The target is an ArsR family transcriptional regulator from Thermoprotei.

Target sequence: MSVLLTSRGRYKILKVIYDYGEVNISRIARETGLNYSYVRKYLNELKSAGIVNERIFGRAKMYSINYTSSKALLVRDLLKVLDEVES

Starting nanobody, numbered sequentially: QVQLAETGGGLVQPGGARTLSCAASESVSSMSYIGWYRQAPGKPRELVAEIHAGGNILYGDSLKGRFTISRDNAANTVNLQMNNLAPEDTALYYCNARARSGRRFHDYWGQGTQVTVSS

Predicted starting complex, target first:
């Protein structure tokens, strides 16, 4: 996979999480149009990097931005700027 | 569609105190987060403080514990108590909230209130 596709995929996943607040992988895959395996891979990477949190809620895994992480706050600031441009 | 209105800005002497208030058109308790940013001329906008739905509070690194944020659900406001103000705190202070509209959250911003600390 090219780095450009990987970067765009991470952005799409983060944007959906930011838009929904807390969201499961099935919703992320549907909203991004990315396949489930791809989404699962990048969610694991984002979790390992401390950018997203994972909570288990019943049988579902729920994902949200990790606001306790400095890296995640930088990502959130970028998403805020991009939202302002689009509005 | 959330509207945010800031009050409490103005001129303050060094060492002084001031409370900013942000009134929201929707329940502050329903927001993903609500808080304050500031922007001084020629500088990037920076986080001052924000309260998250779970109760967690985040403060900007440059504040040295001088500022306190609180939520008043009865008044439907979020307040910023600023103590020991210095000229470096001169900035336009914005209320920011992330609230649900439909299935998604959106960021909303106030017009800002100016705080000027005389040098």
């Amino acid at each position: 996979m090219s780095v450009l596709l990987t970067s765009r995929g991470r952005y799409k996943i983060l944007k959906v999480i930011y838009d929904y607040g807390e969201v499961n992988i099935s919703r992320i895959a549907r909203e991004t149009g990315l396949n489930y395996s791809y989404v699962r891979k990048y969610l694991n990477e984002l979790k390992s990097a401390g950018i997203v949190n994972e909570r288990i809620f019943g049988r579902a895994k729920m994902y949200s931005i990790n606001y306790t992480s400095s890296k995640a706050l930088l990502v959130r600031d970028l998403l805020k700027v991009l939202d302002e441009v689009e509005s | 569609q959330v509207q945010l209105a800031e009050t409490g800005g103005g001129l303050v002497q060094p060492g002084g105190a001031r409370t900013l208030s942000c009134a929201a058109s929707e329940s502050v308790s329903s927001m993903s987060y609500i808080g304050w940013y500031r922007q001084a001329p020629g500088k990037p906008r920076e986080l001052v403080a924000e309260i998250h739905a779970g109760g967690n509070i985040l403060y900007g690194d440059s504040l040295k514990g001088r500022f306190t944020i609180s939520r008043d659900n009865a008044a439907n406001t979020v307040n910023l108590q600023m103590n020991n103000l210095a000229p470096e705190d001169t900035a336009l202070y914005y209320c920011n909230a992330r609230a649900r509209s439909g299935r998604r959250f959106h960021d909303y911003w106030g017009q800002g209130t100016q705080v000027t600390v005389s040098s």

All structures here are computed, and each outcome is a prediction drawn from the modelled interface, not a measurement.

What does F105I do in the binder's CDR3? Phe105 packs on the target's Asp19, Tyr20 and Gly21, and its backbone hydrogen-bonds to that of Asp19. The variant ranks worse than the start. Ile105 still touches Asp19 and Tyr20, but the backbone bond and Gly21 contact go as the pose shifts. Isoleucine branches right beside the main chain, which may hinder that bond.

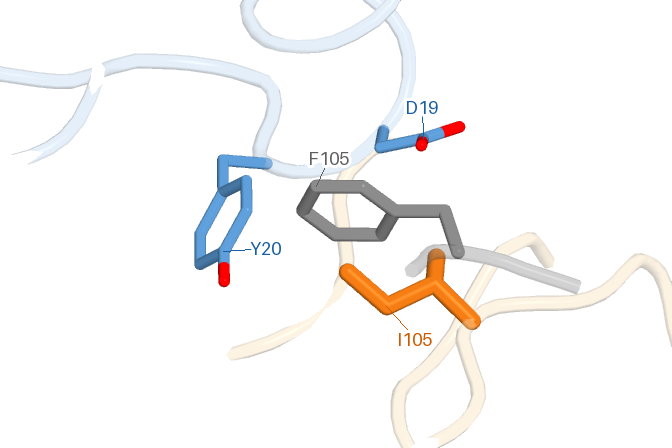
F105I beside target Asp19 and Tyr20, with the old side chain gray, the new one orange and target residues blue. Each close-up shows one of several predicted models, with close polar atoms joined by dashes; the discussion ignores those that don't recur across predictions.

How does R98M fare? The binder's Arg98, in CDR3, packs on target Tyr18, hydrogen-bonds to its side chain and backbone, and forms a salt bridge with Asp19. The design ranks far worse, and no reliable binding arrangement emerges. Methionine is long and flexible but probably cannot replace arginine's charge and hydrogen-bond donors.

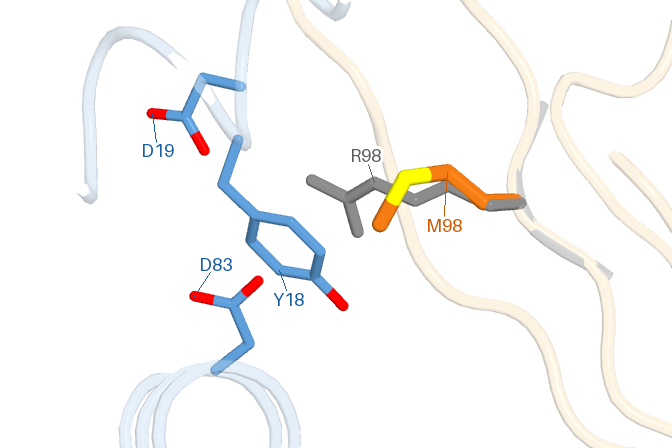
R98M laid onto the earlier pose, near target Tyr18, Asp19 and Asp83.

What about R98E, which reverses the charge facing target Tyr18 and Asp19? This ranks far worse too. The placement of the binder is too uncertain to read contacts from, though a carboxylate would be expected to repel Asp19.

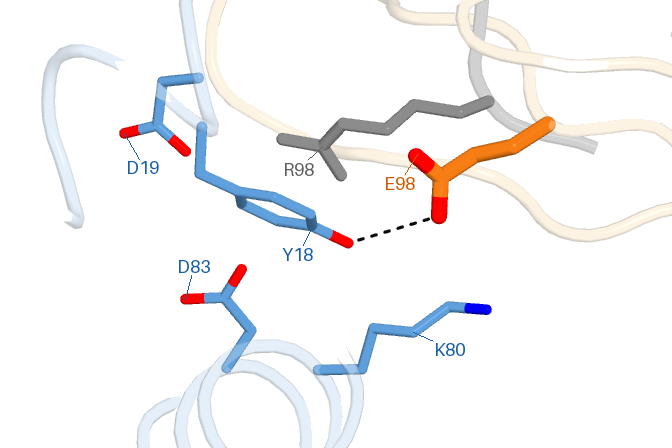
R98E with target Tyr18, Asp19, Lys80 and Asp83.

What follows from E50K in CDR2, where the binder's Glu50 forms a salt bridge with target Arg76? The modelled interaction gets much weaker. The bridge is lost, the pose shifts, and Lys50 ends up near the target's Lys80. This positively charged stretch of helix seems a poor home for another positive charge.

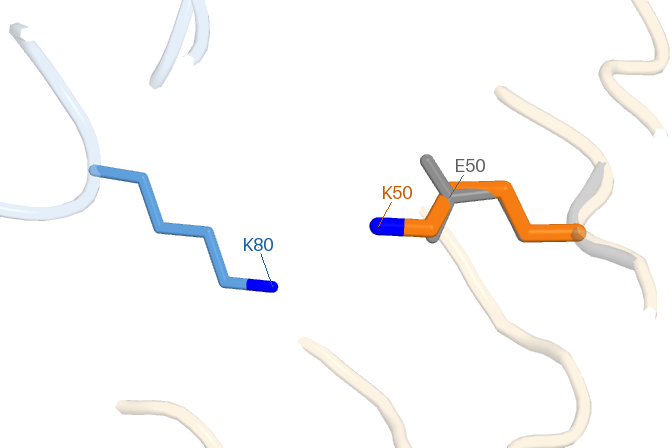
E50K beside target Lys80.

How does the interface respond to N96L? The binder's Asn96, in CDR3, hydrogen-bonds to target Lys80. The variant ranks far below the start. Leu96 only grazes Lys80, and in the shifted pose binder Tyr33 loses its bond to target Arg76. Leucine is similar in size to asparagine, so the missing hydrogen-bond acceptor is the likely problem.

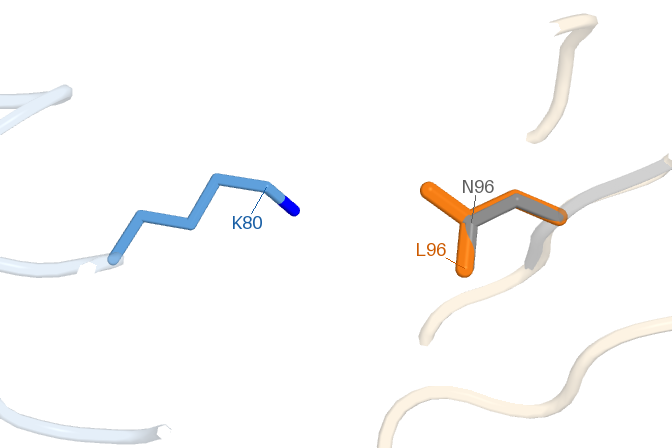
N96L beside target Lys80.

What happens with L58A, which trims a CDR2 side chain packed on target Leu73? The design ranks better, and this becomes the working design. Ala58 touches Leu73 only lightly, while binder Asn56 now packs on target Thr68 and binder Trp109 on Lys80. Binder Tyr33 trades its hydrogen bond to Arg76 for packing and no longer packs on Lys80. Less bulk may let the neighboring residues settle against the target.

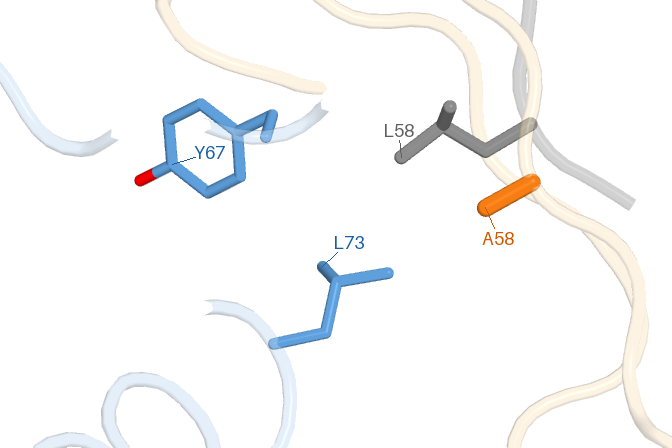
L58A with target Tyr67 and Leu73.

How does F105I behave with Ala58 in place? Binder Phe105 still has its backbone bond to target Asp19 and packs on Asp19 through Gly21. The edit ranks far worse than the working design. Again the pose shifts and the backbone bond breaks, leaving Ile105 packed only on Asp19. The repeat supports the idea that isoleucine's shape fits badly here.

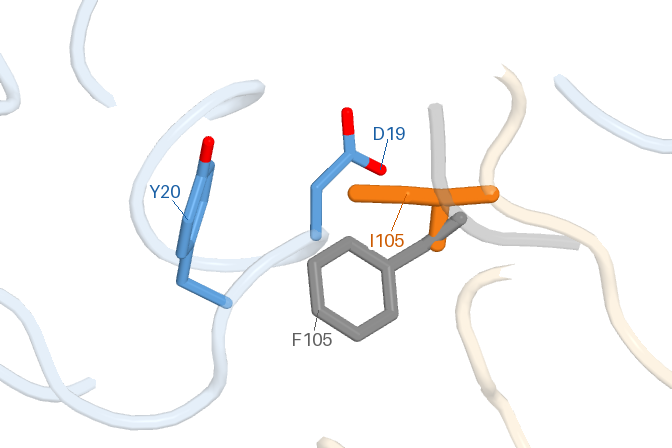
F105I in the Ala58 design, beside target Asp19 and Tyr20.

What comes of R100Y, at a CDR3 arginine that just brushes target Tyr20? The modelled interaction weakens sharply. Tyr100 finds no lasting contact, the pose shifts, and the salt bridge between the binder's framework Arg45 and target Glu84 is lost. Arg100's slight contact does not explain so large an effect; it may help shape the loop.

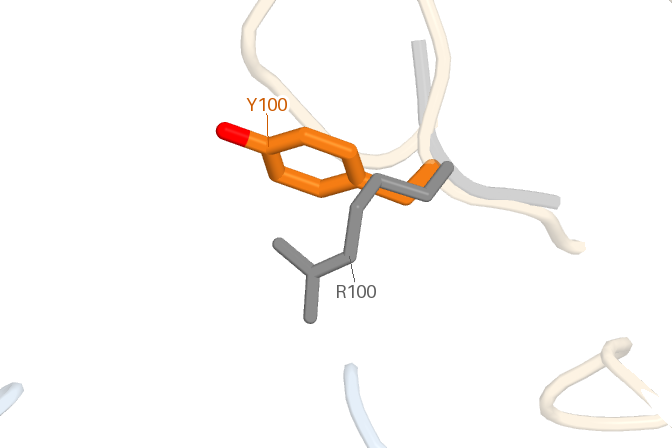
R100Y, with no target residue close enough to be drawn.

What does an aromatic ring do in R98F? It replaces the binder arginine that both packs on and bonds to target Tyr18, next to Asp19. The result ranks far worse, with no dependable pose. A ring could in principle stack on Tyr18, but all three replacements suggest that this site needs arginine's polar, positive tip.

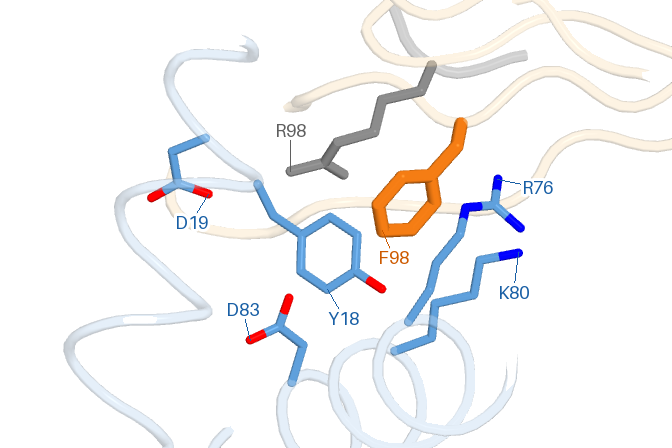
R98F with target Tyr18, Asp19, Arg76, Lys80 and Asp83.

How does E50W compare with the binder glutamate that pairs with target Arg76? It ranks far worse. Trp50 packs on target Tyr67 and Arg76, but the pose shifts and binder Tyr33 loses its hydrogen bonds to Tyr18 and Lys80. As with lysine, the salt bridge is gone, and added packing apparently cannot make up for it.

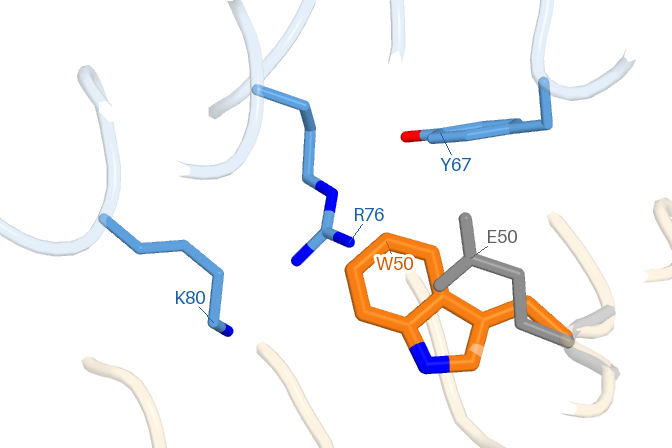
E50W with target Tyr67, Arg76 and Lys80.

What is the effect of R103N, which removes a CDR3 positive charge lying near target Arg27? The ranking stays about the same, and the edit is not kept. Asn103 avoids the like-charge pairing but makes only a faint contact with target Tyr20. The repulsion probably costs little to begin with.

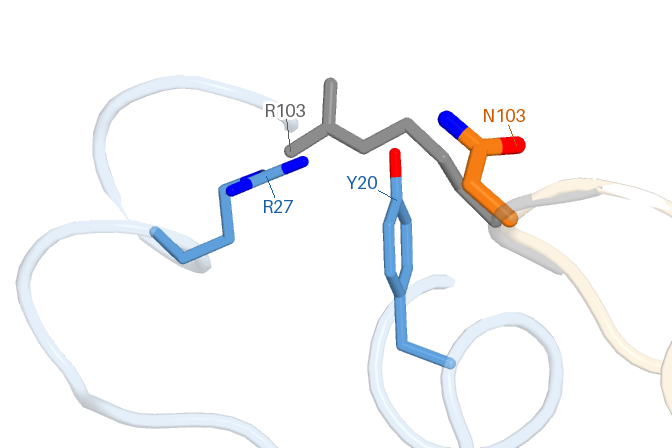
R103N with target Tyr20 and Arg27.

Where does N56H lead? The binder's Asn56, in CDR2, hydrogen-bonds to the backbone of target Tyr67 and packs on Thr68. The modelled interaction is essentially unchanged, so Asn56 stays. His56 makes the same contacts, suggesting that either polar side chain can serve this target loop.

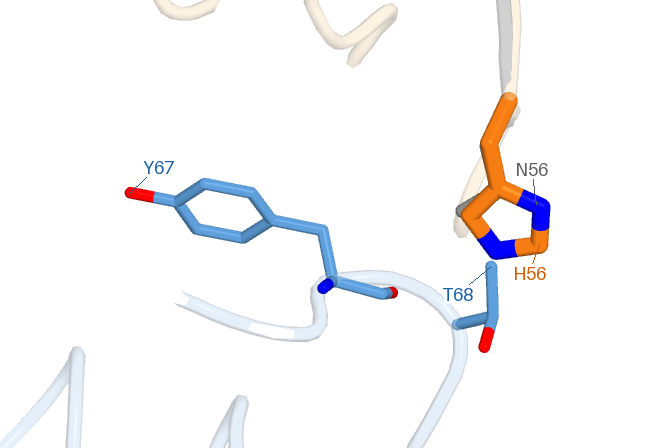
N56H with target Tyr67 and Thr68.

What does Y33N do in CDR1? The binder's Tyr33 hydrogen-bonds to target Tyr18 and Lys80 and packs on Tyr67 and Arg76. The variant falls far below the working design. Asn33 loses those bonds and hardly reaches Tyr67 or Arg76. Although polar, it seems too short to link these separate parts of the target.

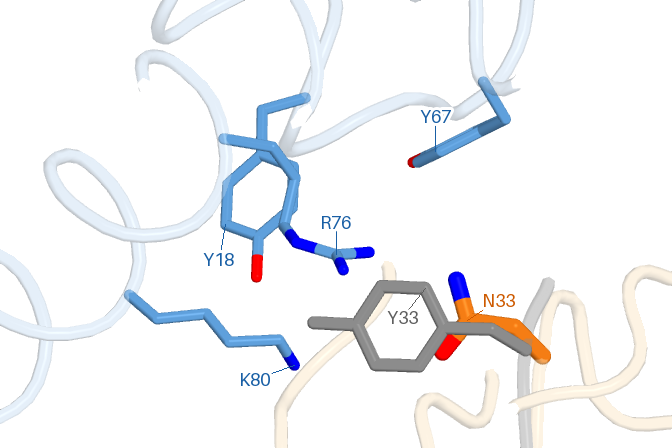
Y33N among target Tyr18, Tyr67, Arg76 and Lys80.

And Y33F, which removes only the hydroxyl that bonds to target Tyr18 and Lys80? It ranks worse, though the drop is smaller than with asparagine. Phe33 packs on Tyr18, Tyr67, Arg76 and Lys80 without hydrogen-bonding to them, and binder Arg98 also loses its bond to the Tyr18 side chain. Together, these two edits suggest that both ring and hydroxyl contribute.

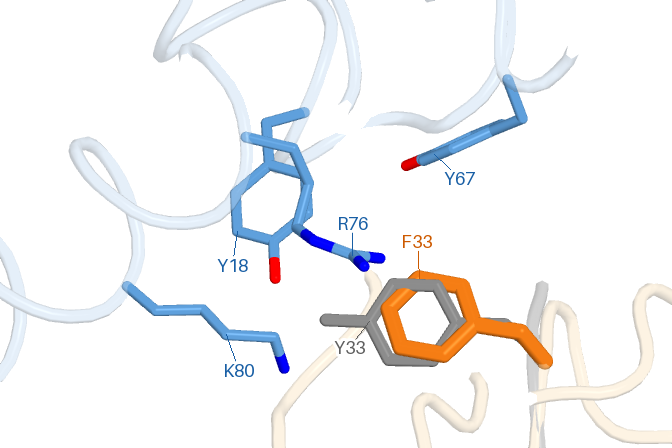
Y33F among target Tyr18, Tyr67, Arg76 and Lys80.

How does R100F turn out, at the binder position that lightly touches target Tyr20? The design ranks far worse. The nanobody takes a different pose, with Phe100 packed on target Arg8, Tyr11 and Lys12 and its backbone bonded to Arg8. Both aromatic replacements move the binder, so a ring here may be incompatible with the original fit.

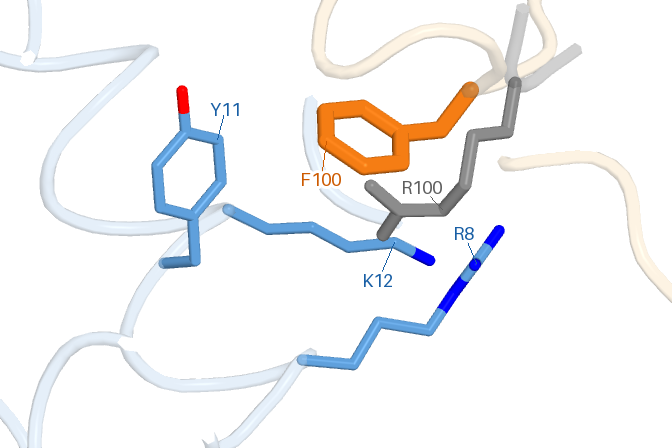
R100F with target Arg8, Tyr11 and Lys12.

What happens when R104G removes a CDR3 side chain? The binder's Arg104 packs on target Asp19 and Tyr20 and forms salt bridges with Asp19 and Glu31. The modelled interaction gets weaker. Gly104 holds no steady contact, and the pose shifts. The lost charge pairing is a likely cause, and glycine may also loosen the loop.

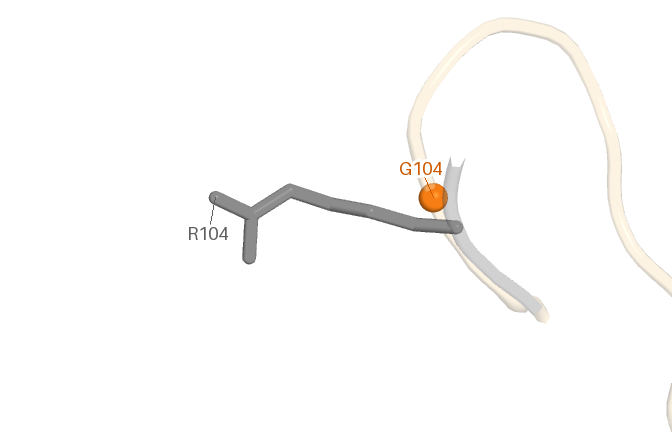
R104G, with no target residue close enough to be drawn.

What does F105L make of the binder position that packs on target Asp19 through Gly21 and bonds to the Asp19 backbone? The modelled interaction gets stronger, and Leu105 joins Ala58 in the working design. Leucine packs only on Tyr20 but keeps the backbone bond. Binder Tyr33 regains its bond to Arg76 while losing the one to Tyr18, binder Tyr37 gains a bond to Asp77, and binder Arg98 loses its salt bridge. These trades do not clearly explain the gain. Leucine does branch farther from the main chain than isoleucine, which may be why the backbone bond survives.

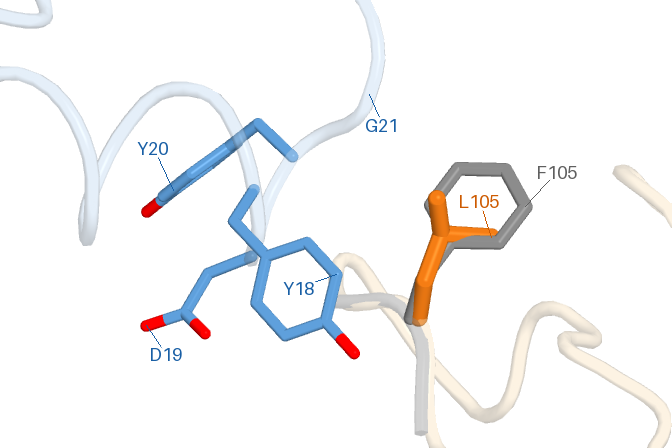
F105L with target Tyr18, Asp19, Tyr20 and Gly21.

What difference does N56S make, now that binder Asn56 only skims target Tyr67 and Thr68? The design ranks about level, and the edit is left out. Ser56 touches the same residues just as lightly, while bonds elsewhere are both gained and lost. This position appears to contribute little.

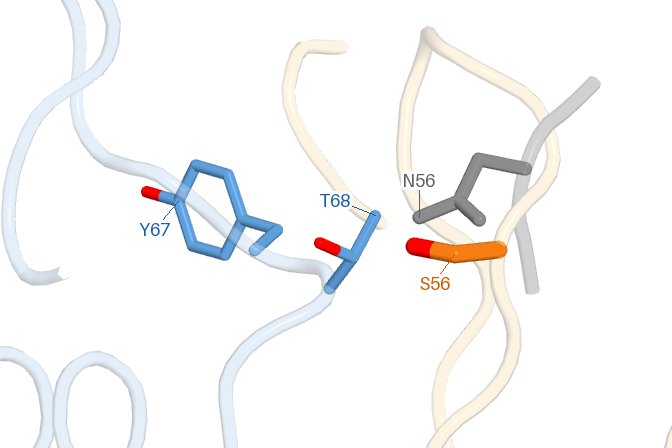
N56S with target Tyr67 and Thr68.

The best design overall carries L58A and F105L. It ranks better than the start, and its interface is predicted with confidence.

Final sequence: QVQLAETGGGLVQPGGARTLSCAASESVSSMSYIGWYRQAPGKPRELVAEIHAGGNIAYGDSLKGRFTISRDNAANTVNLQMNNLAPEDTALYYCNARARSGRRLHDYWGQGTQVTVSS

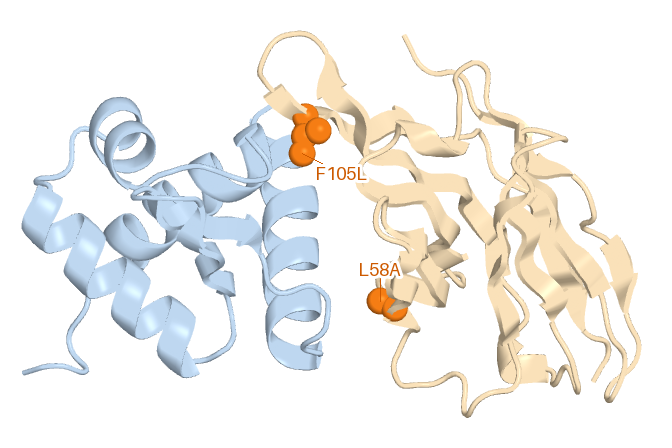
The final complex, with the target pale blue, the binder pale orange and the changed side chains as orange spheres.

For this target, the predictions favor a binder that matches two oppositely charged patches. Around target Tyr18, Asp19 and Glu31, they favor arginines at binder positions 98 and 104, plus leucine at 105 with its backbone bonded to Asp19. Facing target Arg76 and Lys80, they favor the binder's acidic Glu50, the hydrogen-bond acceptor Asn96, and Tyr33 with both ring and hydroxyl. Binder Tyr37, Arg45, His52 and Asp107 also make contacts, but their importance is untested.

Small alanine is preferred to leucine at binder position 58, while 56 and 103 tolerate the polar replacements tried. The predictions argue against isoleucine at 105, aromatic rings at 100, and giving up the charged or hydrogen-bonding groups at 33, 50, 96, 98 and 104, even in exchange for more packing.